Side-chain requirements for a nanobody against a DUF503 domain protein

The target is a DUF503 domain-containing protein from Chloroflexota, and the sequence used here may represent a single domain of it.

Target sequence: MPIGSALVELEIPASNSLKDKRRVVKSVIARLRHRYNLAVAEVDSLDEWHRATIMLVTVANSSGYAHGLLEKAVDDLASWRLDCVIAAYEIEIW

The site of interest combines β-strands with part of a helix and a loop, and it presents both hydrophobic and charged side chains. The binder is a nanobody (VHH) of 113 residues.

Starting design: QVQLVESGGGLVQPGRSLRLSCAASGYTLKDGTTAWYRQAPGKQRELVASILRGDRTYYADSVKGRFTISRDNGKNTVYLQMNSLKPEDTAVYYCNVGLGRYWGQGTQVTVSS

In silico complex, binder last:
Amino acid sequence: MPIGSALVELEIPASNSLKDKRRVVKSVIARLRHRYNLAVAEVDSLDEWHRATIMLVTVANSSGYAHGLLEKAVDDLASWRLDCVIAAYEIEIW
Amino acid sequence: QVQLVESGGGLVQPGRSLRLSCAASGYTLKDGTTAWYRQAPGKQRELVASILRGDRTYYADSVKGRFTISRDNGKNTVYLQMNSLKPEDTAVYYCNVGLGRYWGQGTQVTVSS
């Protein structure tokens, strides 16, 4: 059972181009991967200048651990001041 | 089955207030994100405000300082308090959960003198 995912919608209000958005998203993804045992990718809104949808995925031997890791990652992302704001997120345990 | 029922819309004069409610069944609002969207005639739907797990909130720039989103976990209901309403706030307001998976039917807000 122990696969966890978080779907996270980001707003990037200072972005003035697709290139600007991708730079912010790349930084977010790199930092999440560095700090956590997560697979991370942008999975939707790929052509939007001010919006990105990323998915975080982990595997663990308990649902509680997987959920807690994802919540911690989302909380850290919100605190990192990476020129983006979390507009919405959902966590699912599989 | 997930059901979302919005209420609280109406016709008001500029400067007045309205409070929208979104009551949910089949989905526990405190465990995810609940968002209010709005859509004016001829325009694309836009995100107005959201309340995330852990009560973090997001507001669109056009409504910051005027609108407040909140959640009552005991009633499984999310509210949008809309103060200092402007004609530009005229729209159908929709409650959404599951990042676009589940939508209410919408409630009309009309701000007109």
């Amino acid at each position: 059972m122990p696969i966890g995912s978080a779907l996270v919608e980001l707003e990037i209000p200072a972005s003035n181009s697709l290139k600007d958005k991708r730079r912010v998203v790349k930084s977010v993804i790199a930092r999440l991967r560095h700090r956590y045992n997560l697979a991370v990718a942008e999975v939707d809104s790929l052509d939007e200048w001010h919006r990105a949808t990323i998915m975080l995925v982990t595997v663990a031997n308990s649902s509680g651990y997987a959920h807690g890791l994802l919540e911690k990652a989302v909380d850290d992302l919100a605190s990192w001041r990476l020129d983006c704001v979390i507009a919405a997120y959902e966590i699912e345990i599989w | 089955q997930v059901q979302l029922v919005e209420s609280g819309g109406g016709l008001v004069q500029p400067g007045r207030s309205l409070r929208l409610s979104c009551a949910a069944s089949g989905y526990t609002l405190k465990d995810g994100t609940t968002a209010w969207y709005r859509q004016a005639p001829g325009k694309q739907r836009e995100l107005v405000a959201s309340i995330l797990r852990g009560d973090r909130t997001y507001y669109a720039d056009s409504v910051k300082g005027r609108f407040t989103i909140s959640r009552d976990n005991g009633k499984n209901t999310v509210y949008l308090q809309m103060n200092s309403l402007k004609p530009e706030d005229t729209a159908v307001y929709y409650c959404n959960v599951g990042l676009g998976r589940y939508w209410g039917q919408g409630t009309q807000v009309t701000v007109s003198s």

Residues are numbered sequentially along each chain, not by an antibody scheme. On the target, the strands contribute Leu7, Glu9, Glu11, Arg51 and the stretch from Val85 to Glu90, the helix contributes Glu71 and Asp75, and the loop contributes His50. Each mutant is made from the best design so far and compared with it. All structures and effects come from computational prediction, and none has been confirmed by experiment.

The first mutant carries G54N in CDR2. The starting design cannot be placed reliably on the target, so neither Gly54 nor any other of its residues has assignable contacts. The mutant is predicted to bind about as tightly as the starting design, which is retained. Its placement is equally uncertain, suggesting that this added amide cannot establish an interface by itself.

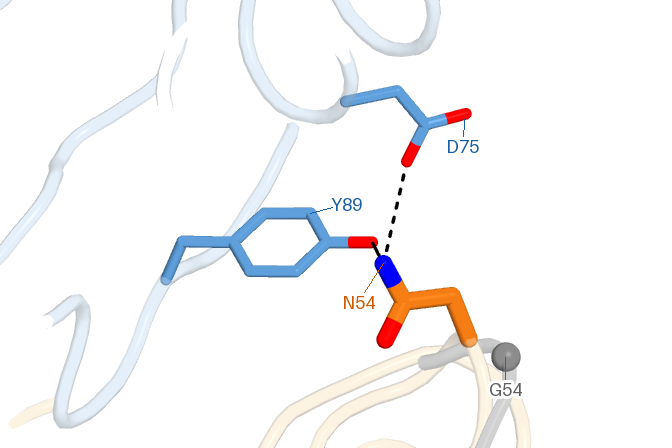
G54N is shown with target Asp75 and Tyr89, with the old residue in gray, the new one in orange and the target residues in blue. These views use one predicted model apiece and draw its polar contacts as dashes; a bond that most other predictions lack is treated as absent in the text.

S50R and Y58P are evaluated together, replacing a small polar residue and an aromatic one in CDR2. The result is predicted to be a looser binder than the starting design and is set aside. No dependable binding geometry emerges to show which substitution is responsible.

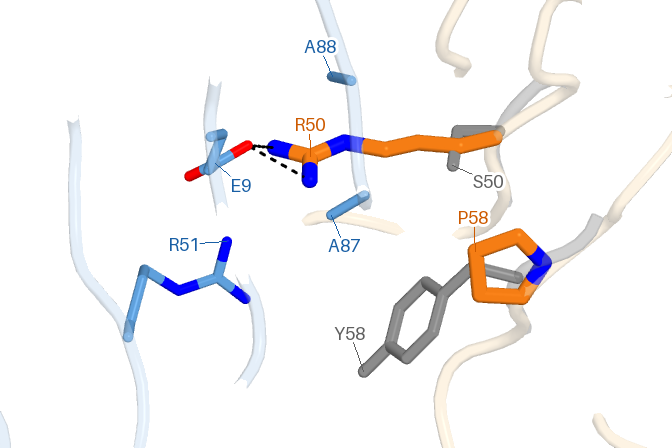
S50R and Y58P are shown with target Glu9, Arg51, Ala87 and Ala88, with the earlier binder superposed on the mutant.

If the binder is given Y27F and G32R in CDR1 along with Y58M in CDR2, it is expected to bind the target worse. The starting design therefore stays. The orientation of this mutant is unresolved, so contacts cannot explain the decline.

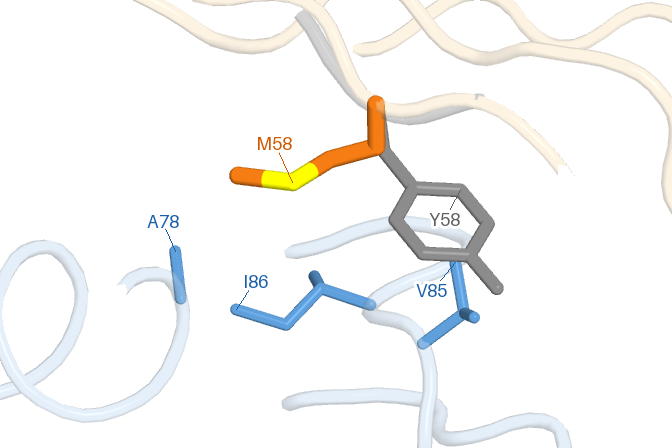
Y58M is shown with target Ala78, Val85 and Ile86, with the earlier binder superposed on the mutant.

When Y27R in CDR1 and L99H in CDR3 are modelled, the complex is destabilized, and neither is kept. Both make a largely hydrophobic side chain more polar, which may reduce the surface available for burial, but there is no reliable structure to support this.

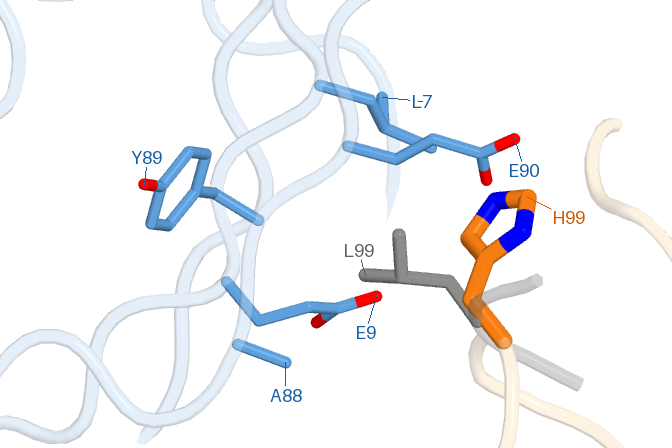
L99H is shown with target Leu7, Glu9, Ala88, Tyr89 and Glu90.

L52R exchanges a leucine of CDR2 for a long, positively charged side chain. This mutant is predicted to bind less tightly than the starting design and is discarded. It too lacks a settled position on the target, so a need for hydrophobicity here is only a tentative inference.

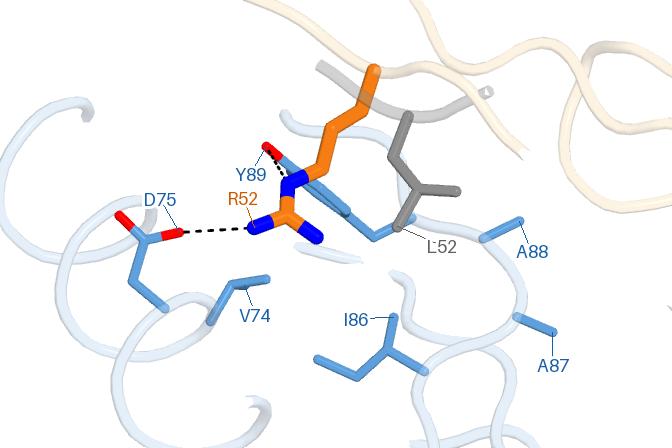
L52R is shown with target Val74, Asp75 and Ile86 through Tyr89.

The next mutant combines T33N, Y58P and L99M, one in each CDR, at positions with no assignable contacts. It is predicted to be a far tighter binder and becomes the best design so far. The nanobody now has a defined position. Its Asn33 rests against target Ala88 and hydrogen bonds to the backbone of Tyr89, its Pro58 meets target Val85, and its Met99 lies across target Leu7, Glu9, Ala88, Tyr89 and Glu90. An amide plausibly suits the available strand backbone, and flexible methionine an uneven surface spanning two strands. No single substitution can take the credit, and Y58P has already appeared in a less favorable mutant alongside S50R.

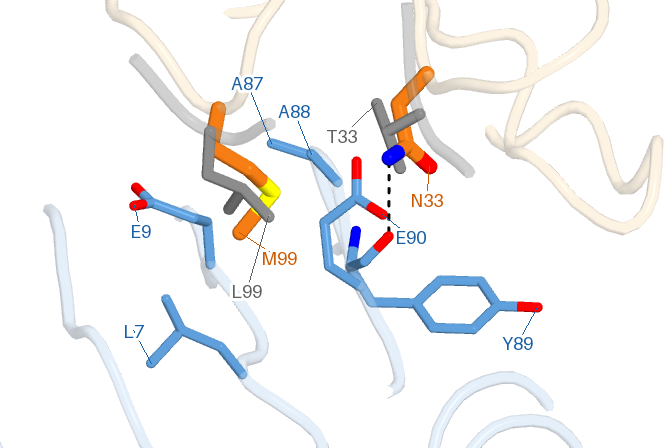
T33N and L99M are shown with target Leu7, Glu9 and Ala87 through Glu90.

G54N is now made in this new background, where binder Gly54 only grazes target Tyr89. Given this substitution, the nanobody is expected to bind far better, and it is carried forward. Asn54 packs against target Tyr89 and hydrogen bonds with it, including through backbone. The same substitution made little difference in the starting design, so its value probably depends on the rest of the interface holding CDR2 in place.

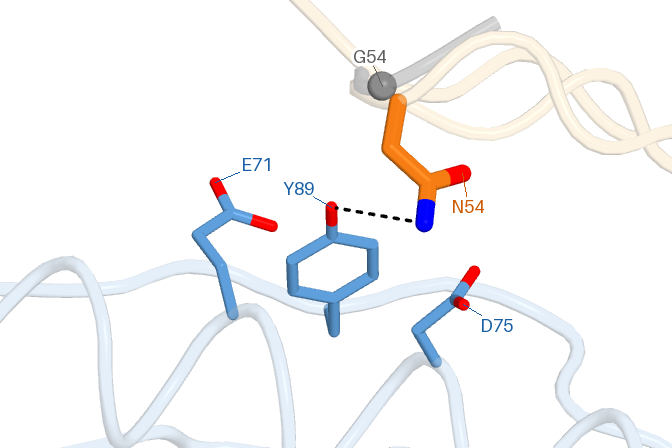
G54N is shown with target Glu71, Asp75 and Tyr89.

A35V enlarges a CDR1 alanine that makes only marginal contact with target Ala87. When it is modelled, the complex is greatly destabilized, and the substitution is not adopted. The binder no longer docks in a dependable way. The branched side chain may disturb local packing in this background, although so light an original contact does little to explain so large an effect.

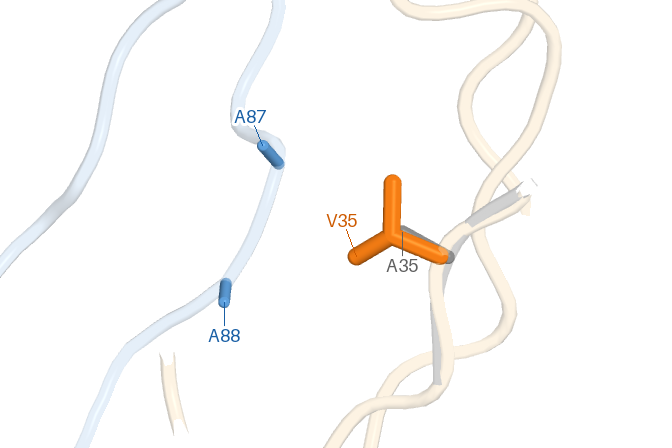
A35V is shown with target Ala87 and Ala88, with the mutant superposed on the earlier complex.

N54L replaces the binder asparagine that packs against and hydrogen bonds with target Tyr89. The mutant is predicted to bind far less tightly than the best design so far, and Asn54 stays. No reliable arrangement of the complex remains. Leucine is similar to asparagine in size but its side chain cannot form hydrogen bonds, which suggests that the polar amide matters here.

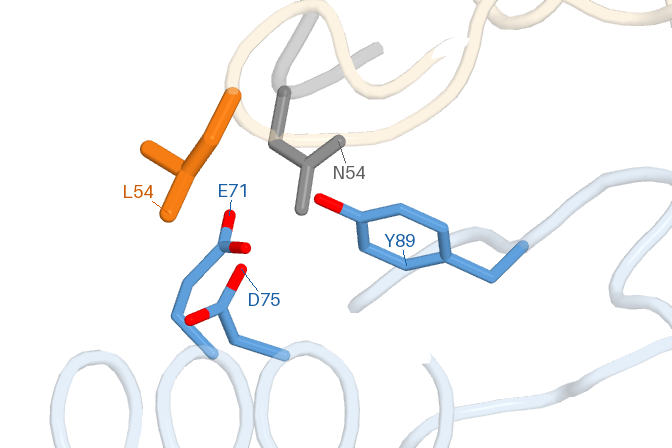
N54L is shown with target Glu71, Asp75 and Tyr89, with the mutant superposed on the earlier complex.

R56K and M99I are evaluated next. Binder Arg56 forms a salt bridge with target Asp75 and touches Ala78, while binder Met99 covers the target patch around Leu7 and Ala88. The result is a far looser binder in the prediction and is dropped. Its position on the target is uncertain. Lysine preserves the charge, whereas isoleucine is shorter than methionine and β-branched, making M99I the likelier cause, though the pair does not isolate it.

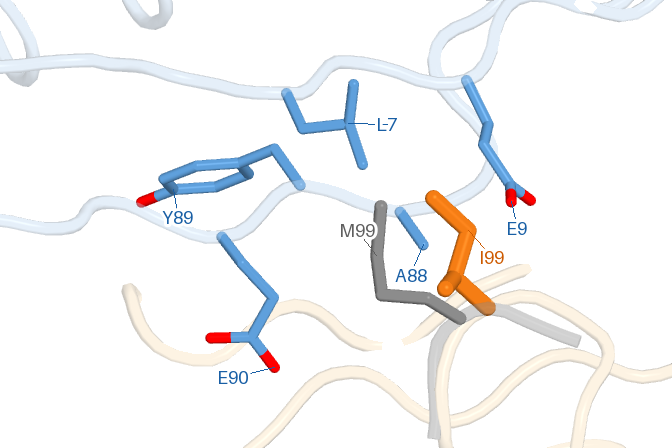
M99I is shown with target Leu7, Glu9 and Ala88 through Glu90, with the mutant superposed on the earlier complex.

S50T alters a CDR2 serine that sits against target Ala87 and hydrogen bonds to its backbone. With threonine here, the binder is expected to bind far worse, so serine is retained. The defined binding geometry disappears even though the hydroxyl is conserved. There is probably too little room for an extra methyl group so close to the target strand.

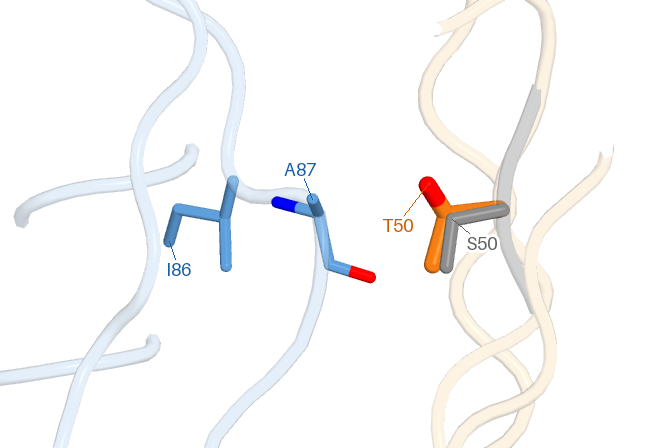
S50T is shown with target Ile86 and Ala87, with the mutant superposed on the earlier complex.

A35V and R56K are then combined, changing the alanine beside target Ala87 and the arginine that contacts target Asp75 and Ala78. The modelled complex is stabilized, and this mutant becomes the best design so far. Val35 lightly brushes target Ala87 and Ala88, and Lys56 keeps the salt bridge to target Asp75 without the Ala78 contact. A hydrogen bond from binder Tyr37 to target Glu11 is also lost. These contacts do not explain the gain. Since A35V alone was strongly unfavorable, its effect appears to depend on the surrounding sequence, here the residue at position 56.

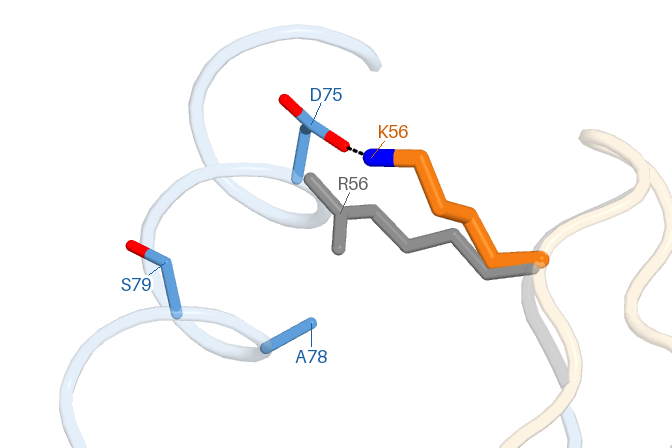
R56K is shown with target Asp75, Ala78 and Ser79.

S50R, N54R and P58K replace the CDR2 residues that contact target Ala87, Tyr89 and Val85, respectively. The mutant is predicted to bind far less tightly and is set aside. It cannot be positioned with any certainty. Although the site carries several acidic residues, long basic side chains probably fit poorly where compact ones lay against the strand, but the individual effects cannot be separated.

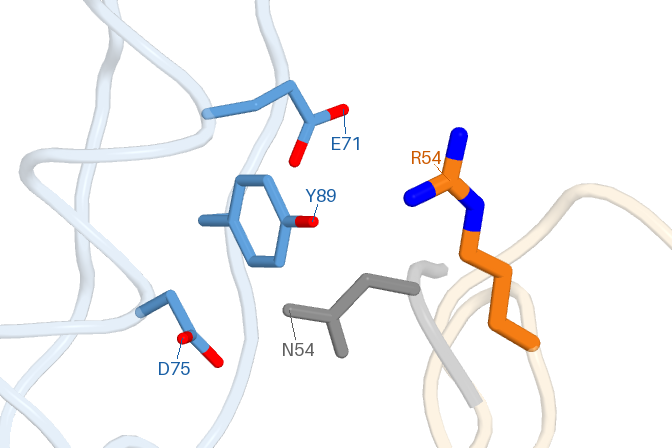
N54R is shown with target Glu71, Asp75 and Tyr89, with the mutant superposed on the earlier complex.

V35I and S50V change the valine that brushes target Ala87 and Ala88 and the serine bonded to the backbone of Ala87. The resulting binder is predicted to be far looser, and neither substitution is kept. No trustworthy structure is obtained. Valine at position 50 is branched like threonine and also lacks the hydroxyl, consistent with a need for serine, although the larger Ile35 may contribute.

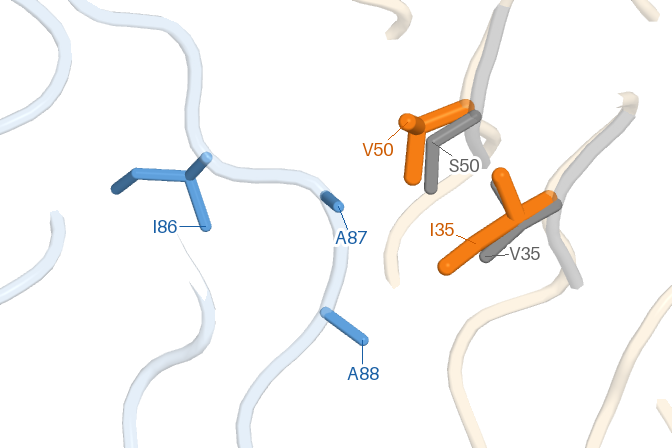
V35I and S50V are shown with target Ile86, Ala87 and Ala88, with the mutant superposed on the earlier complex.

G32S affects a CDR1 glycine with no persistent target contact. If given this substitution, the binder is expected to bind about as well as before, and the best design so far stands. Ser32 likewise does not engage the target, which probably explains the tolerance. Packing between binder Arg53 and target Glu90 is lost without evident cost.

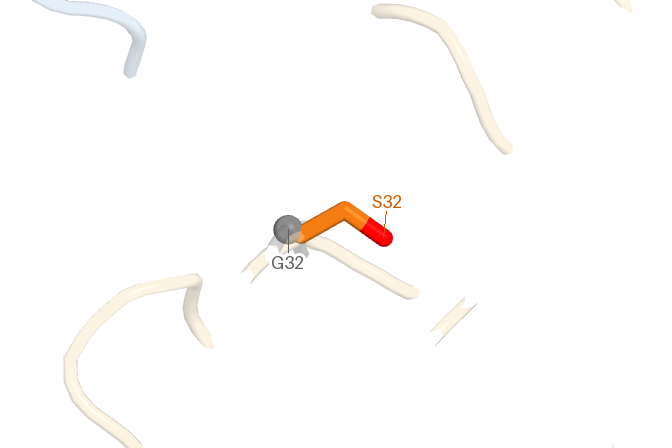
G32S is shown with no target residue near enough to be drawn.

D55G removes a CDR2 carboxylate that also has no regular partner on the target. When it is modelled, the complex is essentially unaffected, and Asp55 is retained. Gly55 makes no lasting contact either, so this side chain seems to contribute little despite lying between interface residues.

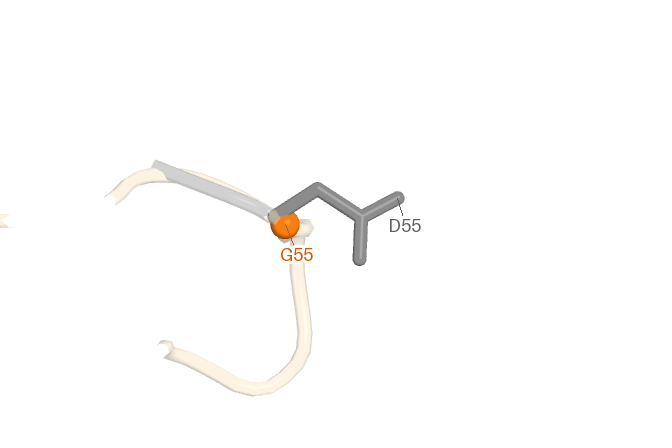
D55G is shown with no target residue within drawing distance.

P58W and M99F put aromatic rings in place of the proline on target Val85 and the methionine on the target patch around Leu7 and Ala88. This mutant is predicted to bind far less tightly and is discarded. Its placement becomes unreliable. Large, rigid rings may not fit these surfaces, and losing proline may loosen the binder backbone, but either substitution could be responsible.

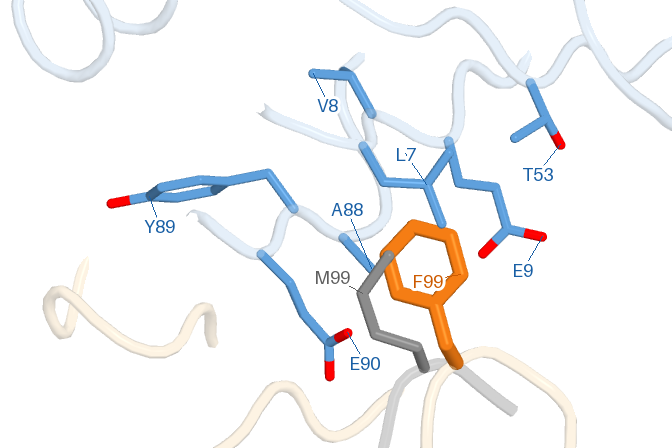
M99F is shown with target Leu7, Val8, Glu9, Thr53 and Ala88 through Glu90.

N33S, K56R and Y59F are evaluated together. Binder Asn33 contacts target Ala88 and the Tyr89 backbone, Lys56 pairs with target Asp75, and Tyr59 just reaches target Val85. The result is predicted to be a looser binder and is not adopted. Ser33 preserves the contacts of asparagine, Arg56 keeps the salt bridge and regains target Ala78, and Phe59 has no consistent contact. Elsewhere, binder Tyr37 recovers its hydrogen bond to target Glu11, Arg53 gains a salt bridge to target Glu71, and Met99 reaches target Val8. Binder Ser50, Arg53 and Met99 meanwhile lose packing against target Ala87, Glu90 and Glu9, respectively. The lost packing may outweigh the gains, but the contacts single out no one substitution.

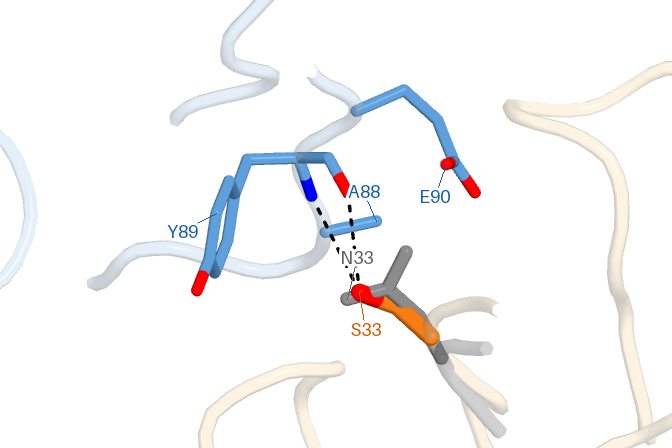
N33S is shown with target Ala88, Tyr89 and Glu90.

The best design overall is the one obtained on adding A35V and R56K. It carries T33N, A35V, G54N, R56K, Y58P and L99M, has a confidently modelled interface, and is predicted to bind far better than the starting design.

Final design: QVQLVESGGGLVQPGRSLRLSCAASGYTLKDGNTVWYRQAPGKQRELVASILRNDKTPYADSVKGRFTISRDNGKNTVYLQMNSLKPEDTAVYYCNVGMGRYWGQGTQVTVSS

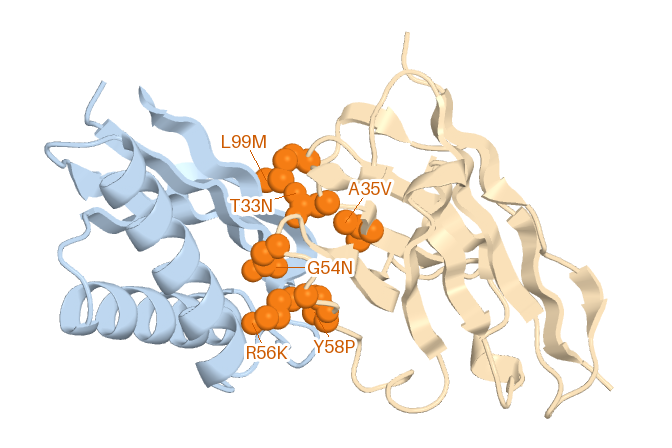
The whole final complex is shown with the target in pale blue, the binder in pale orange and the side chains that differ from the start as orange spheres.

The predictions favor a binder that follows the target strand from Val85 to Glu90, chiefly through CDR2, with compact polar side chains supplying hydrogen bonds. These are Ser50 to the backbone of target Ala87, Asn54 to target Tyr89, and Asn33 to the backbone of that tyrosine, a bond that serine can also make. Hydrophobic packing surrounds them, with binder Leu47 on target Glu11, Val85 and Ala87, Leu52 on target Ile86, Ala88 and Tyr89, Pro58 on target Val85, and a flexible Met99 reaching across to target Leu7 and Glu9. Positive charge is favored where it has an acidic partner, as binder Arg53 has in target Glu90 and Lys56 in target Asp75. Framework Arg45 lies near the like-charged target Arg51, with untested consequences.

The predictions disfavor branched or long residues at binder position 50, leucine at 54, and Val35 introduced alone, although Val35 is favored together with Lys56. They also argue against arginine at 52 or 54, lysine or tryptophan at 58, and isoleucine or phenylalanine at 99, with less certainty because these were seen only in combinations or before the interface was defined. Positions 32 and 55 tolerate the small changes tried, whereas beside the target strand even an added methyl group can be enough to undo the predicted complex.